Mutating a minibinder against a grass GRF-type domain protein

Our target was a GRF-type domain-containing protein from Poaceae, with this sequence: MAFSSSSTSSQVSWSSERGARKSPIPYRVPPLAYEPGVLCHCREKAALWISWSDANPGRRYLKCFRARDGGCNFIRWYEGPHNAFVQGLLFDLRNEVWNLKRERAELQHAIGDAVMQLNEQKKVMQ

Our starting point was this 66-residue minibinder: VSERNRRLFLRVARRAGIDVEPDSPAADALFARFMEFYQESPHDGPDQTEEEEVAEMAIDFRAFLQ

Co-folded model of the target and the binder:
């Protein structure tokens, strides 16, 4: 309730170009908050992420936390593949969330344009 | 920036059509800022190929530069 939806999702939900690859939902925990830790090839705790690929939606995987910052190429699945029903369900839900986020952004833009138009008409009438 | 990551980001820049001077301090600084931007939005997994990763990173790199 207090920290509900307001703080994180809107800032992370970027342009439509990125939305196709982004997690449909915000992560509830930081990528290093899981236990017990699994070490990457650097002998540091690997980050736990969630895949949203077509083949493995919602499937967690481990990756070197510093993979793009001097780390290593450690990457592996944290858990086995989901059964076909769960995979299909998560795939469909992901797509629906992405679609709804895109529609919301389009409507917000259209509302903004309409407000600007009304404000401009108001100025002209005075 | 590691040698591996420098090569990766140069491929990303080339794929994005962005001219970057190799092995320059400016390129390293740019890649460091892009790393921070990109790491905050992870979306790859073990079933993504390197070519797919480069292609997606190139889209993000162009967006980052905007």
């Amino acid at each position: 309730m207090a920290f509900s939806s307001s703080s994180t999702s809107s800032q992370v939900s970027w342009s439509s170009e990125r939305g196709a690859r982004k997690s449909p939902i915000p992560y509830r925990v930081p990528p290093l908050a899981y236990e017990p830790g699994v070490l990457c090839h650097c002998r540091e705790k690997a980050a736990l992420w969630i895949s949203w690929s077509d083949a493995n939606p919602g499937r967690r995987y481990l990756k070197c936390f510093r993979a793009r910052d001097g780390g290593c190429n450690f990457i592996r699945w944290y858990e086995g593949p989901h059964n076909a029903f769960v995979q299909g369900l998560l795939f469909d839900l992901r797509n629906e969330v992405w679609n709804l986020k895109r529609e919301r952004a389009e409507l917000q833009h259209a509302i903004g344009d309409a407000v600007m138009q009304l404000n401009e008409q108001k100025k002209v009438m005075q | 920036v590691s040698e591996r990551n420098r090569r990766l980001f140069l491929r990303v820049a080339r794929r994005a059509g962005i001219d970057v001077e190799p092995d320059s301090p400016a390129a390293d600084a740019l890649f460091a800022r892009f790393m921070e931007f990109y790491q905050e939005s992870p979306h790859d997994g073990p079933d993504q190929t390197e070519e797919e990763e480069v292609a997606e990173m190139a889209i993000d790199f162009r967006a980052f530069l905007q």

Let's look first at the site. The binder's loop between helices 2 and 3 lay across the target's strands, with P42 against target W49 and P46 against target Y61, I75, R76 and W77. Binder D47 hydrogen-bonded to target S53 and N56, while acidic residues in the loop and helix 3 paired with target R18, R21, K63 and R68.

Every structure and binding outcome here was estimated by computation, and none was measured. Each variant was built on the best design so far, which I'll call the incumbent.

1. Following P42Y and P46L, the target was predicted to be bound worse than by the incumbent. Both loop prolines had rested against the target's aromatic residues, and the variant had no reliable placement. Proline restricts the backbone, so the loop may have lost its shape, though we could not blame either mutation separately.

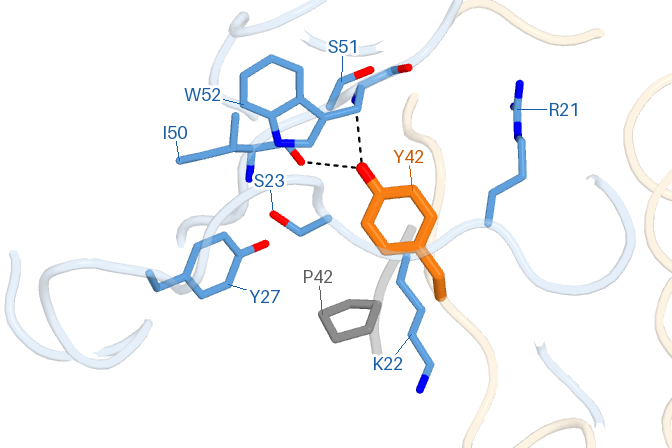
P42Y near target R21, S51 and W52, with the old side chain gray, the new one orange and target residues blue. Only one of the repeated predictions is pictured each time, with dashes for its possible hydrogen bonds; the text goes by what most predictions agree on, which may be fewer bonds.

2. With M35F and P46V, the binder's predicted affinity fell. M35, in helix 2, had touched target R68 and D69, and P46 had sat among the strand residues. Both replacements were hydrophobic, yet no dependable complex emerged, a hint that shape mattered more than greasiness.

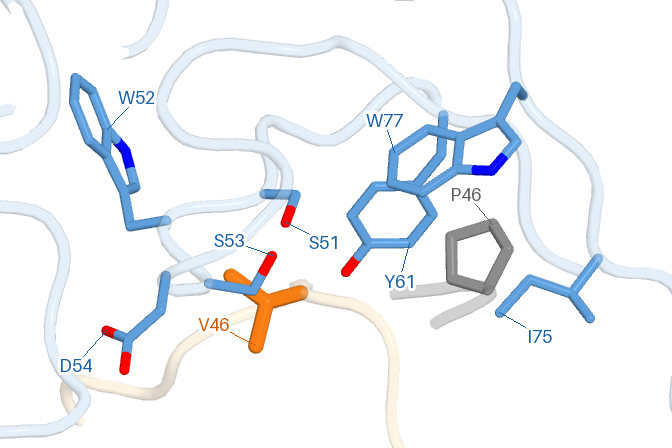
P46V laid onto the earlier pose, near target Y61, I75 and W77.

3. Computationally, the binder carrying P46F alone bound unfavorably compared with the incumbent. You might expect phenylalanine to suit the surface around target Y61 and W77, but its placement was uncertain. Proline's compact ring probably supplied a fit or a bend that phenylalanine could not.

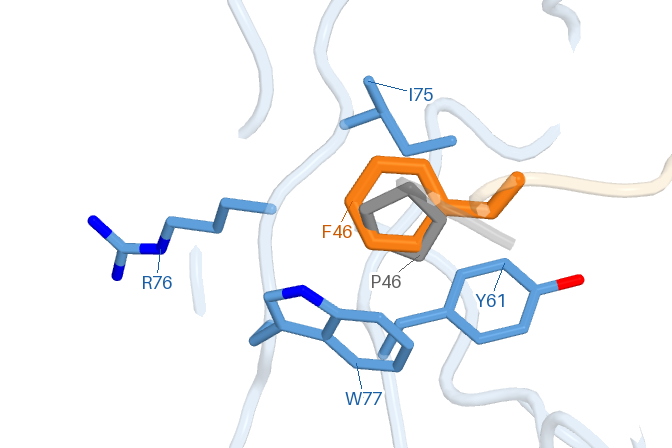
P46F with target Y61, I75, R76 and W77.

4. Once E40R and D44Q were made, the modelled interaction was greatly strengthened, and this became the incumbent. Position 40, in helix 2, went from no steady contact to grazing target Q11 and W14. In the loop, Q44 gave up aspartate's salt bridges to target K63 and R68, and its backbone hydrogen bond moved from target Y61 to K63. The binder shifted, losing further salt bridges from E53 and E56, while Y38, S41 and P42 gained backbone hydrogen bonds to target R68. That new seating may have outweighed the lost charge pairs, but neither mutation was tested alone.

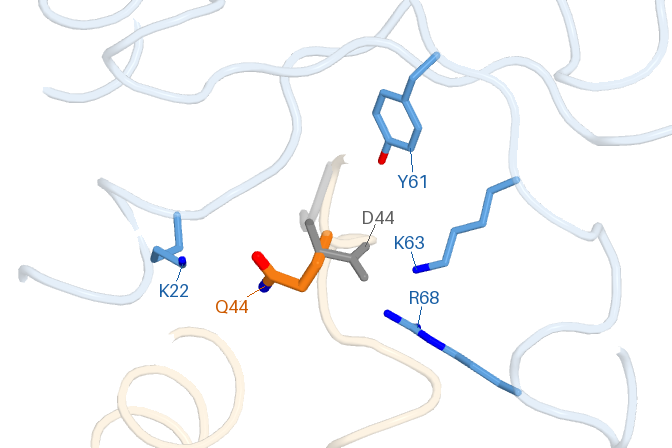
D44Q with target K22, Y61, K63 and R68.

5. Following A63F, the target was predicted to be bound about as well as by the incumbent, which stayed. The alanine in helix 3 had made no steady contact, and phenylalanine reached target R18. An aromatic ring can stack against arginine, but here the added contact brought no evident benefit.

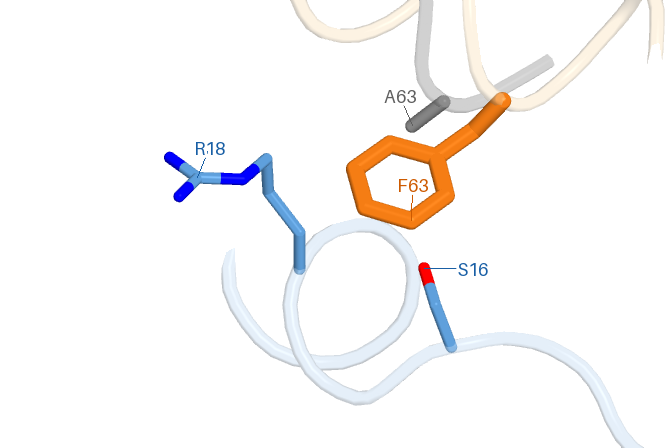
A63F with target S16 and R18.

6. When the binder carried R4W and P46F, its expected affinity fell sharply. R4, in helix 1, had hydrogen-bonded to the backbone of target G71, and P46 had kept its place on the strands. The variant could not be positioned reliably. P46F had already hurt by itself, so we learned little about the tryptophan.

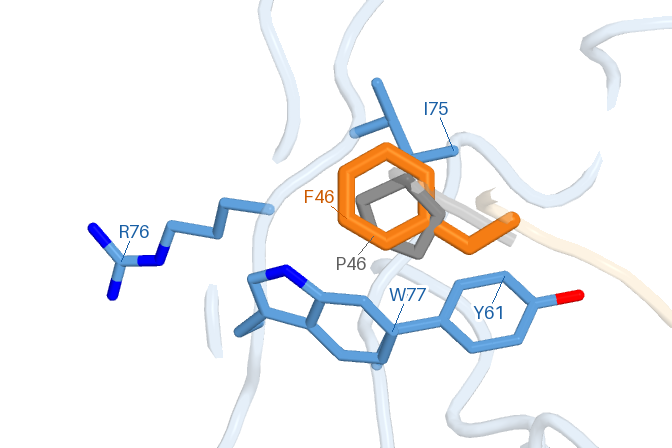
P46F beside target Y61, I75, R76 and W77.

7. Computationally, the binder carrying G45S and D60E bound comparably to the incumbent and was not kept. Serine made firmer contact with target Y61 than the loop glycine had. In helix 3, the longer acid at 60 traded a salt bridge with target R18 for one with R21. As the binder moved, F37 and F64 left target W14 and E56 lost target R18, so gains and losses may have cancelled.

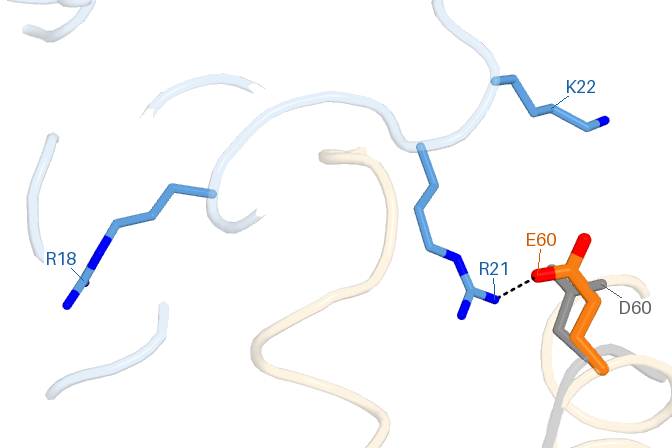
D60E with target R18, R21 and K22.

8. Once Q39L and G45F were made, the predicted interaction was badly undermined. Q39, in helix 2, had only brushed target R68 and D69, as G45 had brushed target Y61 and I75. No trustworthy arrangement emerged. A large ring in place of glycine could have crowded the loop off the strands, although leucine's part remained unknown.

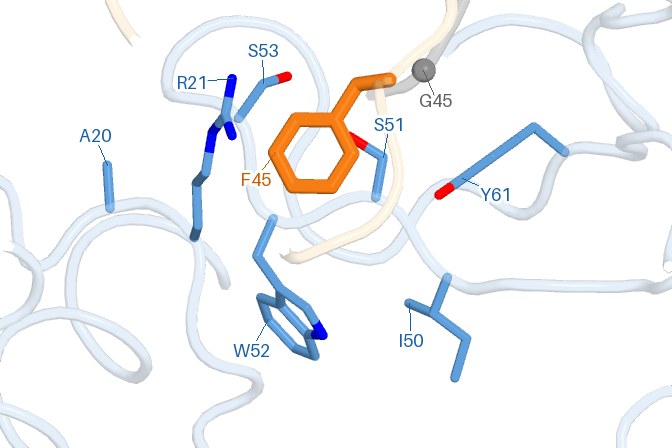
G45F near target S51, W52, S53 and Y61.

9. Following R4F and D47G, the target was predicted to be bound far worse than by the incumbent, with no credible docking. Phenylalanine could not offer arginine's side-chain hydrogen bond to target G71. Glycine removed the loop side chain that had bonded to target S53 and N56 and leaned against W77. I suspected that second loss, but the pairing left it unproven.

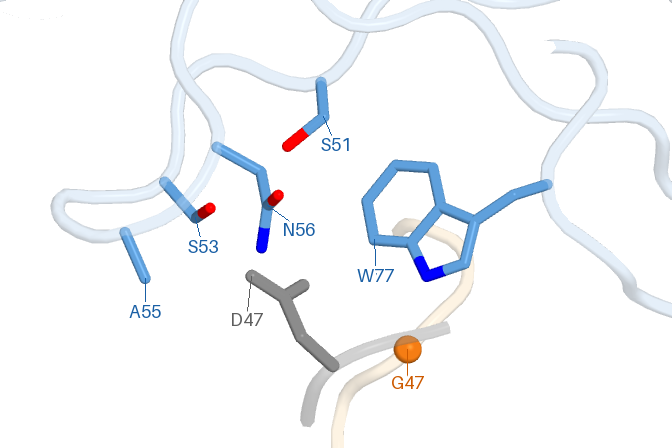
D47G laid onto the earlier pose, near target S53, N56 and W77.

10. With G45P and D60E, the binder's computed affinity held steady, and the incumbent stayed. Proline filled in against target S51 and Y61, where glycine had made only light contact. E60, however, gave up the salt bridge to target R18 and merely skimmed K22. The binder again shifted away from target W14, perhaps offsetting the closer fit of the loop.

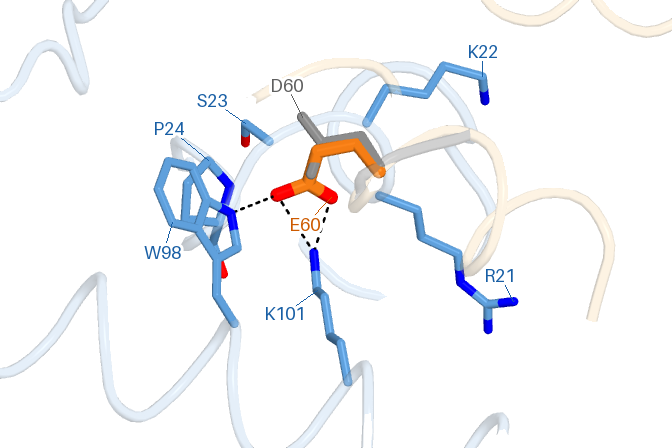
D60E with the old binder laid onto the new pose, near target R21, K22, W98 and K101.

11. Computationally, the binder carrying G45A and D60E bound favorably compared with the incumbent, and replaced it. Alanine's methyl group settled against target Y61. E60 left target R18 for the target's helix, where it hydrogen-bonded to W98 and formed a salt bridge with K101. In the shifted complex, Y38 and S41 made new hydrogen bonds to target R68, while N5 lost its bond there and F37 left target W14. Notice that the same glutamate had brought no gain alongside serine or proline. Alanine may have let the loop sit so that E60 could reach these partners.

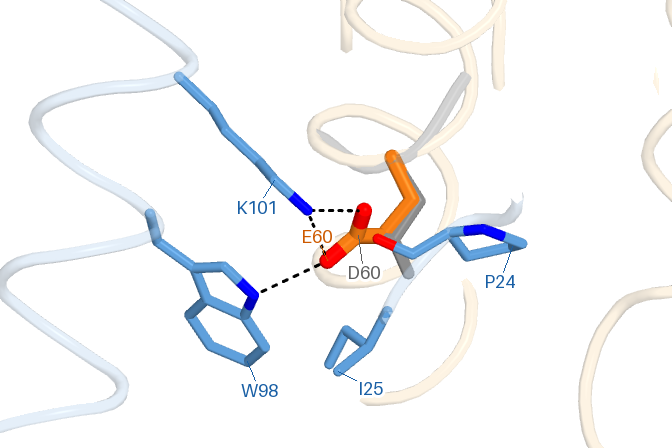
D60E with the old binder laid onto the new pose, near target P24, I25, W98 and K101.

12. Once R40Q and H43Y were made, the modelled interaction was preserved at about the incumbent's level, and neither was carried forward. Position 40 stayed peripheral. In the loop, tyrosine kept histidine's contacts with target W49, K63 and R68 and its backbone bond to Y61, and added a hydrogen bond to the backbone of target F65. But the binder moved and Q44 lost its bond to target K63, so this looked like an even trade.

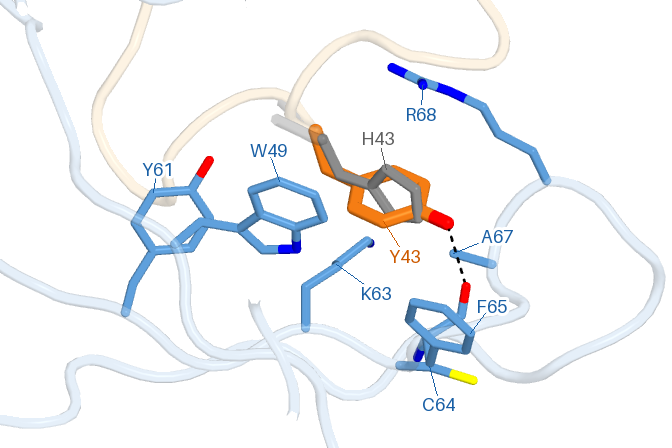
H43Y with target W49, Y61, K63, F65 and R68.

13. Following P46F, now on the newer incumbent, the target was predicted to be bound far worse. This time we had a structure to inspect. The binder had shifted, and phenylalanine still touched target I75 and W77 but had lost Y61. That supported the idea that proline fitted among these residues in a way the larger ring could not.

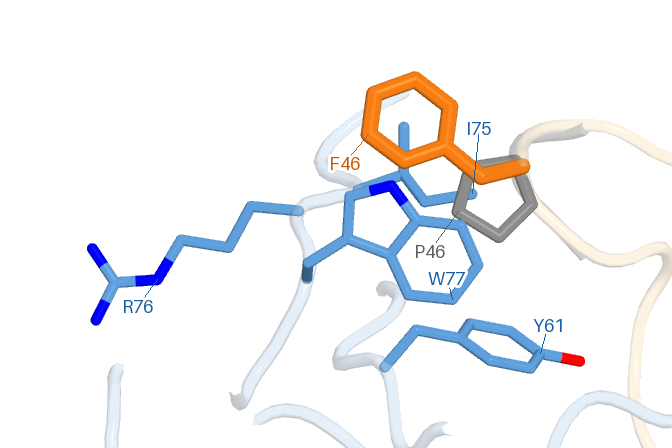
P46F alongside target Y61, I75, R76 and W77.

14. When the binder carried R4L and D47E, its predicted affinity dropped steeply, and its position became uncertain. R4 by then only grazed target R68, whereas D47 still bonded to target S53 and N56. Glutamate kept the charge but added a methylene, possibly overshooting those partners. As with D47G, a simultaneous mutation at position 4 prevented a firm verdict.

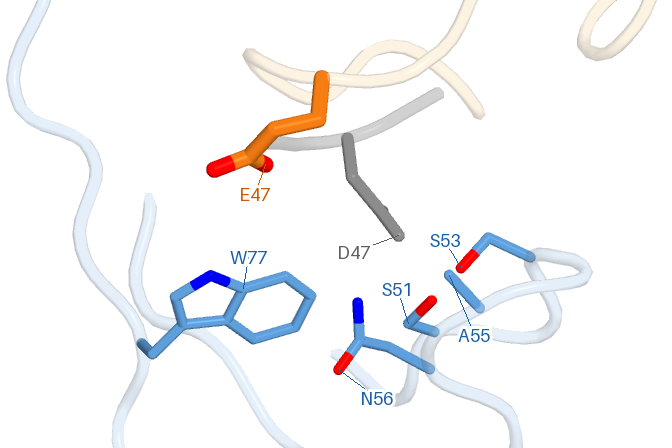
D47E laid onto the earlier pose, near target S53, N56 and W77.

15. Computationally, the binder carrying L8V bound comparably to the incumbent, which remained. Neither leucine nor valine at this helix 1 position made lasting contact with the target, so the interface presumably had little to respond to.

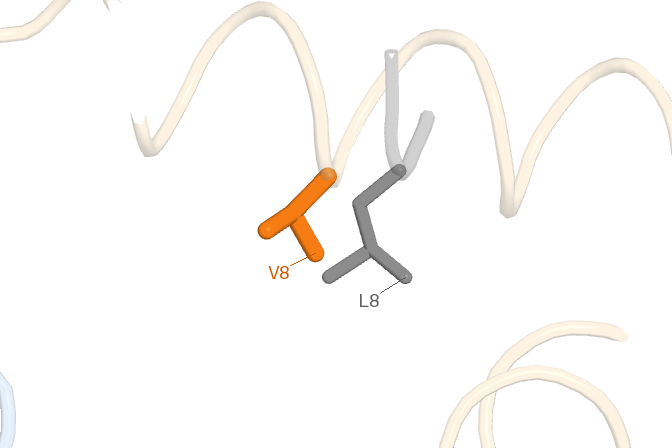
L8V, with no target residue close enough to be drawn.

16. Once P42V was made, the predicted interaction was severely undermined, leaving no convincing complex. P42 had lain against target W49 and made a backbone hydrogen bond to R68. Valine is similar in size and also has a backbone carbonyl, so the likelier loss was proline's hold on the loop's shape. That would fit the earlier P42Y variant too.

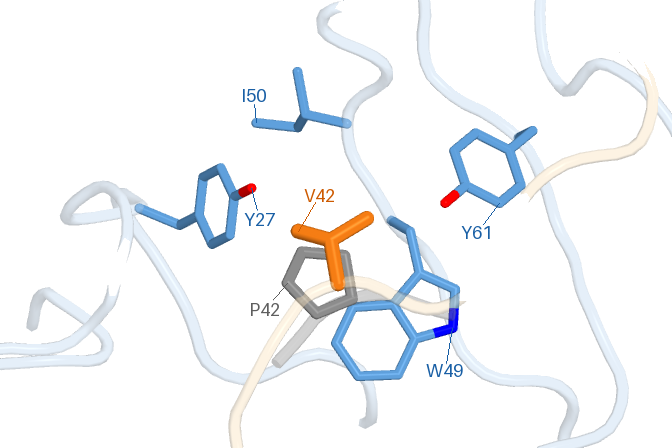
P42V laid onto the earlier pose, near target Y27, W49 and Y61.

17. Following Q39P, the target was predicted to be bound better than by the incumbent, and we carried the mutation forward. Glutamine had made no steady contact, and proline only brushed target R68, so its own contacts hardly explained the gain. The binder shifted, bringing R40 against target P24, A45 against target S51 and Q48 against target S53, while P42 left target W49 and H43 left target K63. Proline late in helix 2 may have redirected the approach to the loop.

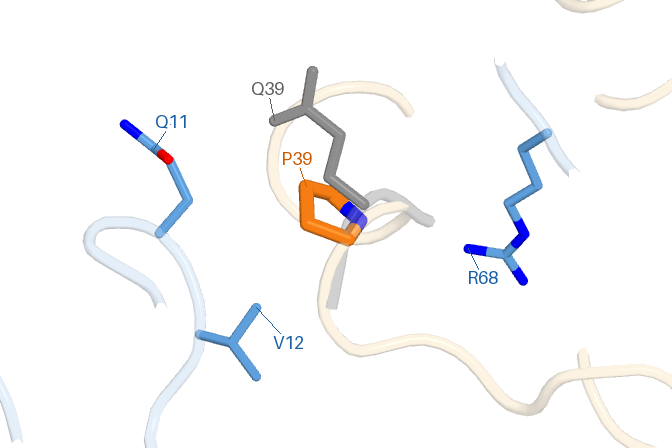
Q39P with target Q11, V12 and R68.

18. With E60A, the binder's computed affinity fell sharply. E60 had hydrogen-bonded to target S23 and W98, rested against P24 and paired with K101. Alanine kept none of this, and as the binder moved, R40 lost target P24 and A63 lost target K101. This single mutation suggested that the glutamate anchored helix 3 between the target's loop and helix.

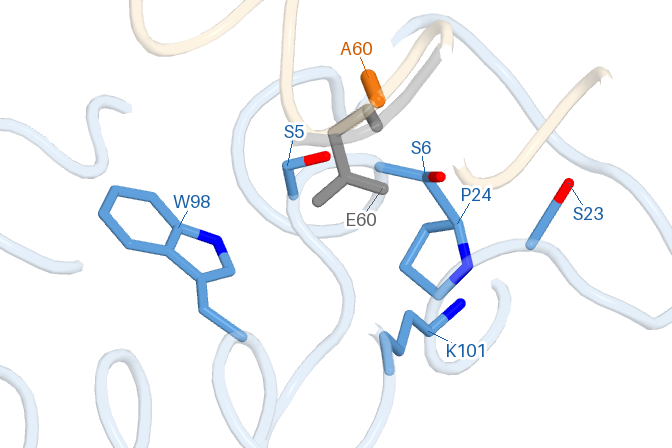
E60A with target S23, P24, W98 and K101.

The best design overall was therefore variant 17, carrying Q39P, E40R, D44Q, G45A and D60E. Its interface was modelled with confidence, and it was predicted to bind far better than the starting design.

Here is its sequence: VSERNRRLFLRVARRAGIDVEPDSPAADALFARFMEFYPRSPHQAPDQTEEEEVAEMAIEFRAFLQ

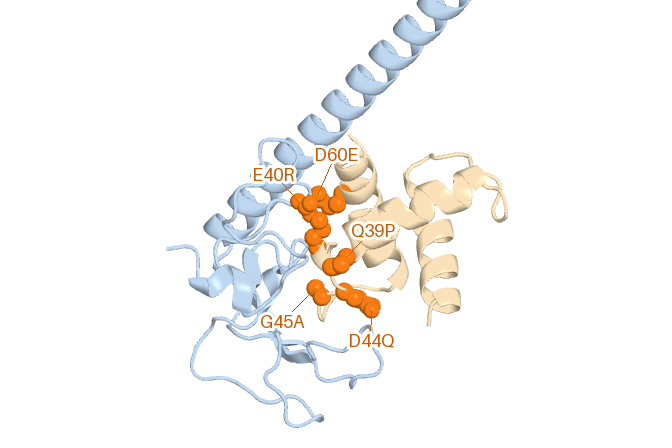
The whole final complex, with the target pale blue, the binder pale orange and side chains that differ from the start as orange spheres.

So what did this target want? The predictions favored a precisely shaped binder loop across its strands, with proline at 42, proline at 46 against target Y61, I75 and W77, and a small alanine at 45 against target S51 and Y61. They also favored proline at 39, just ahead of that loop, and appeared to prefer a short acid at 47 for target S53 and N56, though that position was never changed alone. Binder residues 38 and 41 to 44 held target R68, Y61 and K63, largely through backbone hydrogen bonds. Neutral Q44, introduced together with R40, served there without the original salt bridges.

The other anchor was glutamate at binder position 60, reaching target S23, W98 and K101, with E56, I59 and A63 also lying along the target's helix. The predictions argued against replacing the prolines at 42 and 46 or trimming E60, and more tentatively against bulk at 45 or a change of length at 47. Extra hydrophobic contact alone earned little. What they favored was a loop that kept its shape and a glutamate placed to meet its partners.